Student: How does a small protein grip a mostly helical site where greasy methionine, leucine and phenylalanine side chains lie among polar groups that would readily stay in water? That is the problem posed by this SCP2 domain-containing protein from Actinomycetota.

The target is: MSKWLSQEWLDETRKMAEGQPDRPGASARMQYVVTGAPDGDIEYYWVLENGKILESQLGRLDDAEVTLTTGYDDAMKIQKGELDANAAFMQGKVKVTGNMAKVMSLLPITNSPEYKQLQAEISAITEF

The starting minibinder is: SLEDMTIEELLELAYELMKREDGDEEAIEVLRYALRKSDNPFDIEVLEYFLKFVEDRAARRANQ

Tutor: It has to cover nonpolar surface without stranding polar atoms. Every structure and binding outcome here is a prediction from a modelled interface, not a measurement. Each candidate makes replacements in the parent sequence, meaning the best binder so far, and is compared with it.

Student: In what direction, if any, would E8->R move binding?

Tutor: In neither direction; predicted binding stays about where it is. This reverses a charge on the binder's first helix, but neither version settles into a reliable position on the target, so there are no contacts to interpret. E8 stays.

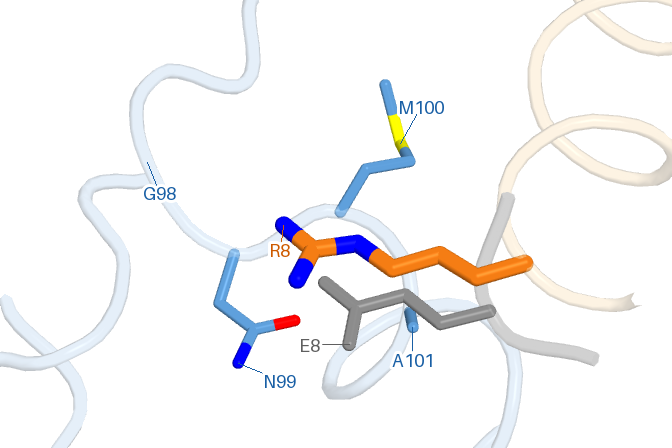
E8->R is shown near target G98, N99, M100 and A101, with the old side chain gray, the new one orange and target residues blue. The close-ups each come from a single predicted structure, whose polar contacts are dashed; some don't hold up in repeat predictions, and the text doesn't count them.

Student: Does V46->T favour binding or disfavour it?

Tutor: The prediction favours it. The binder now takes a definite position, with T46 on its third helix resting against target S105. Threonine keeps valine's branched shape but trades a methyl for a hydroxyl, which plausibly suits a polar serine neighbour, although no hydrogen bond is evident. T46 enters the parent sequence.

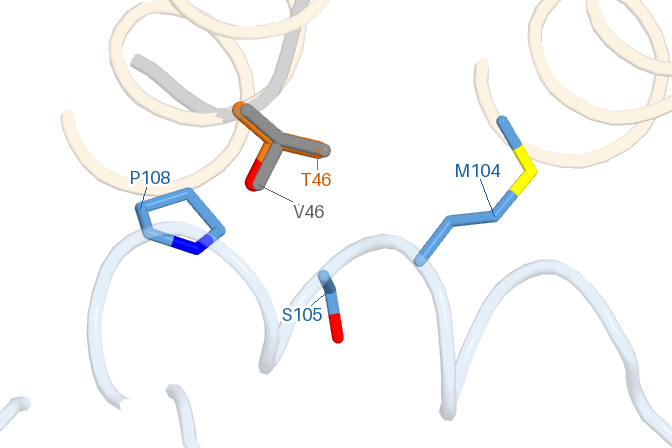
V46->T is shown with target M104, S105 and P108.

Student: What happens to binding if we go with Y49->N?

Tutor: It is predicted to weaken. Binder Y49, on the third helix, hydrogen-bonds to target N86 and lies against L107, P108 and N111. With asparagine, the binder's placement becomes uncertain. The shorter side chain probably cannot supply both the ring's surface and the hydroxyl's reach, so Y49 stays.

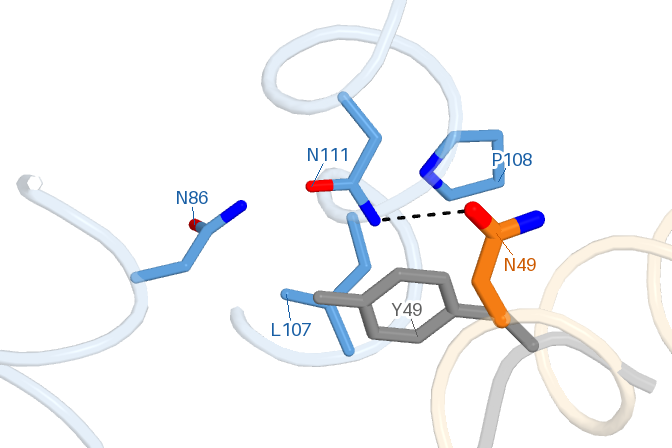
Y49->N is shown with target N86, L107, P108 and N111.

Student: Does F53->M leave binding intact?

Tutor: Yes, and predicted binding improves greatly. Both side chains meet target M90 from the third helix, while binder F50 loses its own contact with that methionine. A flexible chain may fit there more comfortably than a rigid ring, but the contacts alone don't explain so large a gain. M53 is carried forward.

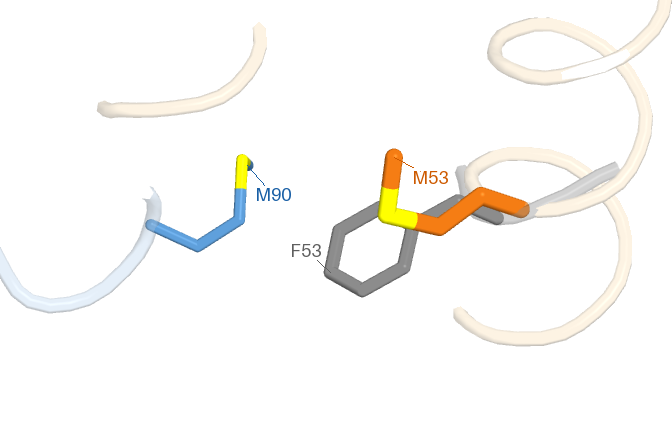
F53->M is shown beside target M90.

Student: Does E8->Q leave the target bound more firmly than the parent sequence does?

Tutor: No, about as firmly, according to the model. Glutamine touches target A101 as glutamate does, and binder E12 gains contact with A101, including a hydrogen bond to its backbone. Those additions bring no clear benefit, and E8 remains.

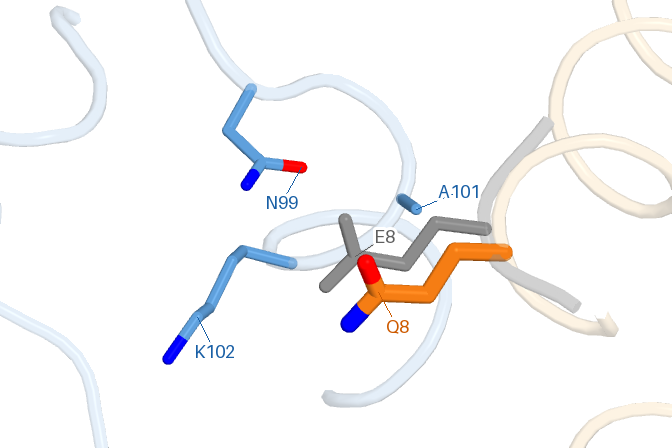
E8->Q is shown with target N99, A101 and K102.

Student: Which way, if any, would Y15->A/Y49->R move binding?

Tutor: Sharply downward, in the prediction. Binder Y15, on the first helix, covers target F89, M100 and M104, whereas alanine reaches only M100. Arginine at 49 still meets target L107 and P108, but loses N111 and the hydrogen bond to N86. Nearby contacts shift too, with binder T46 moving from target S105 to M104. Removing both rings probably leaves the site poorly covered, though the cost cannot be divided between them. Both tyrosines stay.

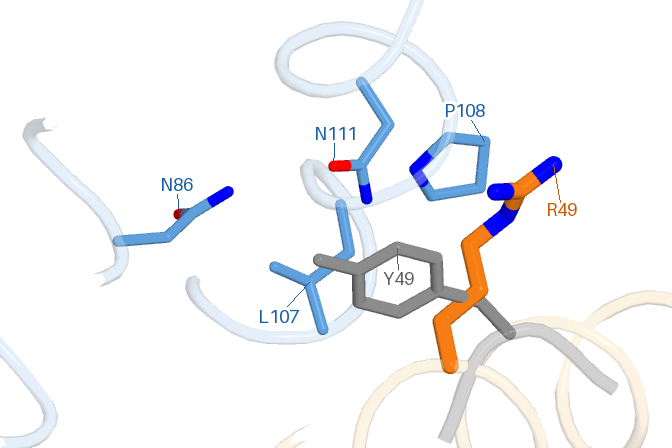
Y49->R is shown with target N86, L107, P108 and N111.

Student: Does L11->I work for binding or against it?

Tutor: Strongly against it, the model suggests. Either residue on the first helix touches target A101 and M104. Elsewhere, binder E12 loses target M100, binder T46 gains target M104, and target L107 meets binder M53 instead of F50. Isoleucine branches closer to the backbone, which may alter how both helices sit. Even an isomer can be a substantial change, and L11 is retained.

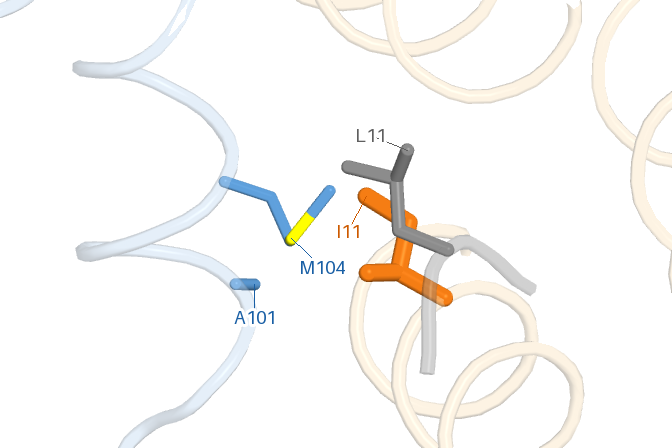
L11->I is shown with target A101 and M104.

Student: What becomes of binding with M18->E/F42->W?

Tutor: It is expected to get much weaker. In the parent sequence, M18 on the first helix only grazes target M104, while F42 on the third lies against target G25, A26 and S105. The candidate has no dependable placement. A charge near nonpolar surface could be responsible, as could a bulkier ring against the target's loop, or both. Neither replacement is kept.

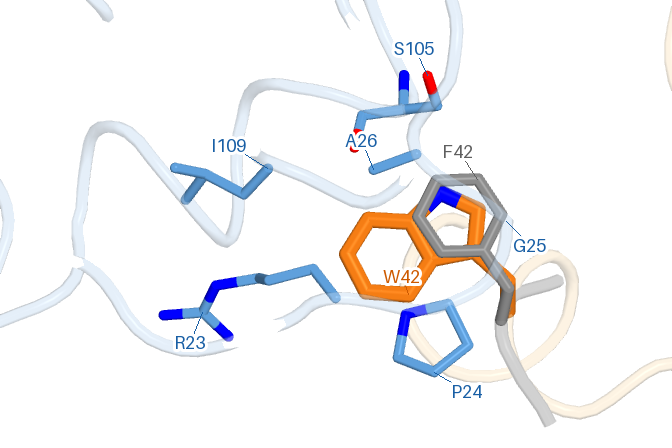
F42->W is shown with target R23, P24, G25, A26, S105 and I109.

Student: Is binding preserved with K19->R/V54->A?

Tutor: Yes, and the model has it improving. K19 on the first helix has no lasting target contact, but arginine hydrogen-bonds to the backbone of target M90. Binder Y15 also gains a hydrogen bond to the backbone of target F89, while binder E45 slips away from target P108. Position 54, on the third helix, makes no consistent contact either way. Arginine's guanidinium group suits a backbone carbonyl, making that a tempting explanation, but neither replacement appears alone. Both join the parent sequence.

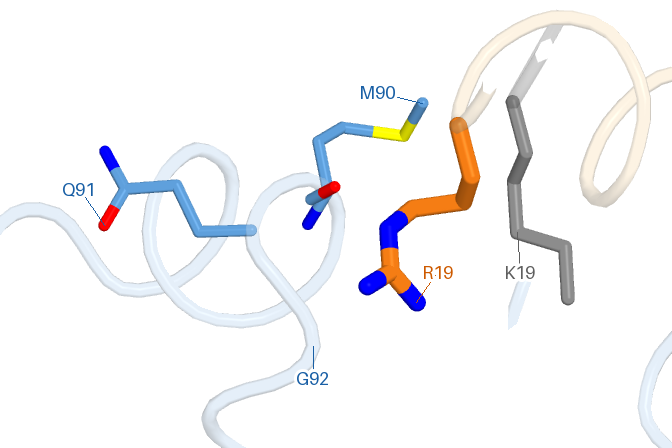
K19->R is shown with target M90, Q91 and G92.

Student: I'm curious whether F42->L holds the target more firmly than the parent sequence does.

Tutor: No, the computed hold is about as firm. Leucine keeps target G25 and S105 but gives up A26, and binder E45 regains target P108. An aromatic ring seems dispensable here, but with no clear gain, F42 stays.

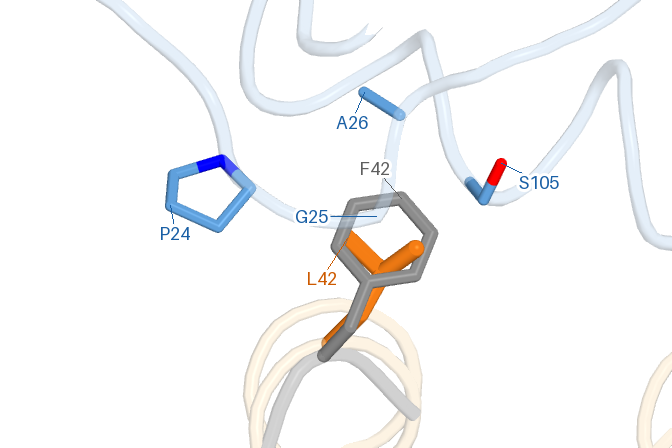
F42->L is shown with target P24, G25, A26 and S105.

Student: In what direction, if any, does E8->K shift binding?

Tutor: Downward, by prediction. Lysine still touches target A101, and binder E12 gains a hydrogen bond to that residue's backbone. The charge reversal might matter, but these contacts don't account for the decline. The parent sequence is unchanged.

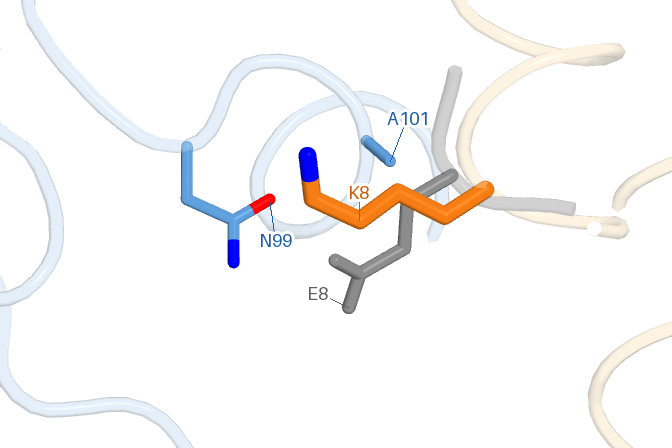
E8->K is shown with target N99 and A101.

Student: Does E8->M favour binding or disfavour it?

Tutor: It disfavours binding in the model. Methionine keeps target A101, which gains packing and a backbone hydrogen bond from binder E12 but loses binder L11. Binder E45 also meets target P108. The lost leucine contact may contribute, yet the lysine candidate declines without that loss, so it cannot be a general explanation. E8 stays.

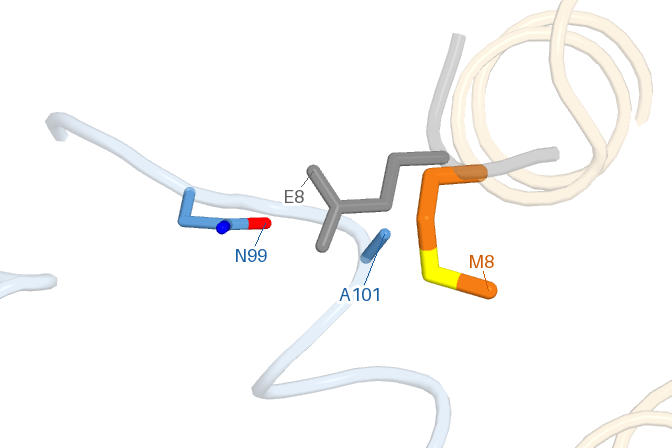
E8->M is shown with target N99 and A101.

Student: What happens to binding with E8->P/E45->H?

Tutor: Nothing much; the prediction is roughly unchanged. Proline maintains contact with target A101, and histidine on the third helix rests against target P108, which glutamate only brushes. Proline often disrupts helices, but may be tolerated this near the start of one. The replacements could also offset each other. Neither is adopted.

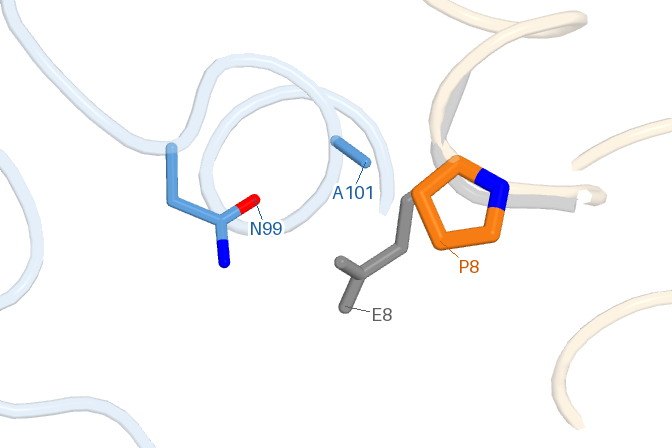
E8->P is shown with target N99 and A101.

Student: Does F50->R leave binding intact?

Tutor: No, it severely impairs predicted binding. Binder F50, on the third helix, sits against target M104 and L107, and with arginine no convincing bound arrangement emerges. The likely difficulty is burying a charge against hydrophobic side chains that cannot compensate for the water it loses. F50 remains.

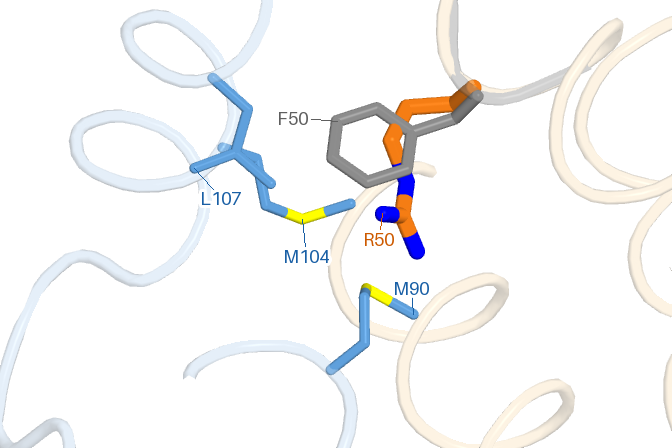
F50->R is overlaid on the parent sequence's pose, beside target M90, M104 and L107.

Student: Would F42->M leave the target more firmly bound than the parent sequence does?

Tutor: No, about equally so, as modelled. Methionine keeps target G25 and A26 but not S105, and the hydrogen bond from binder R19 to target M90 disappears. As with leucine, another moderately sized nonpolar side chain seems adequate. This also cautions against treating the arginine's bond as essential. F42 stays.

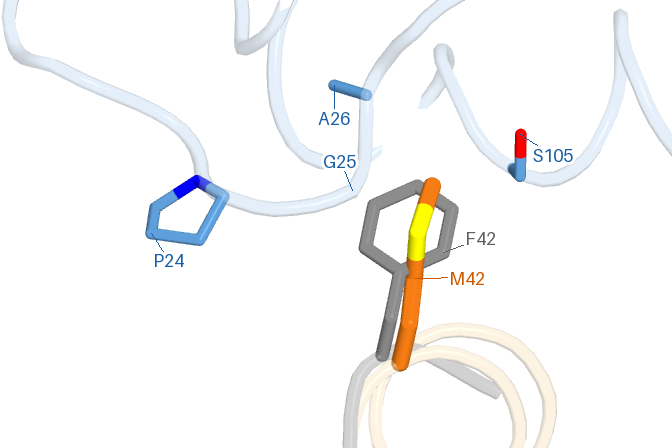
F42->M is shown with target P24, G25, A26 and S105.

Student: Which way, if any, would L11->F/F50->Y move binding?

Tutor: Far downward, the model predicts. Phenylalanine at 11 still touches target A101 and M104. Tyrosine at 50 keeps target M104 and hydrogen-bonds to its backbone, but loses L107. Binder Y49 also loses target L107 and swaps packing against N111 for a hydrogen bond, while binder R19 adds packing against target M90. The extra bulk may disturb the fit more than the new bonds repay, though neither replacement can be singled out. Neither is carried forward.

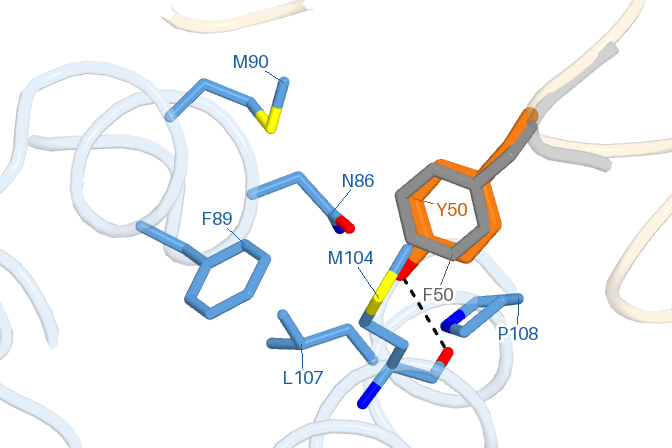
F50->Y is shown with target N86, F89, M90, M104, L107 and P108.

Student: Which design comes out best overall?

Tutor: The one carrying K19->R/V46->T/F53->M/V54->A. Its predicted binding is far better than the starting design's, and its interface is modelled with confidence.

Its sequence is: SLEDMTIEELLELAYELMRREDGDEEAIEVLRYALRKSDNPFDIETLEYFLKMAEDRAARRANQ

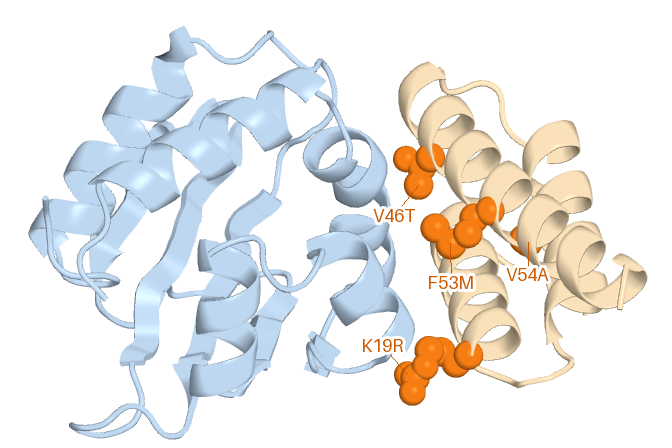
The whole final complex is shown with the target pale blue, the binder pale orange and the side chains that differ from the start as orange spheres.

Student: So what does this target want from a binder?

Tutor: The predictions favour a closely fitted nonpolar face built from the first and third helices. Binder L11 meets target A101 and M104, binder F50 covers target M104 and L107, and binder M18 and M53 meet target M90, with methionine much preferred to phenylalanine at 53. Tyrosines at binder positions 15 and 49 combine broad packing with hydrogen bonds, to the target's F89 backbone and N86 respectively.

Around that face, they favour a small polar threonine at 46 beside target S105, and binder R19 together with A54. Binder position 42 accepts phenylalanine, leucine or methionine, while nothing tried at 8 clearly beats glutamate.

They argue against isoleucine at 11, asparagine at 49, arginine at 50, and lysine or methionine at 8. They also disfavour removing both tyrosines, enlarging 11 and 50 together, or pairing glutamate at 18 with tryptophan at 42. In these models, an added hydrogen bond is no assurance of a gain, so preserve the nonpolar fit first.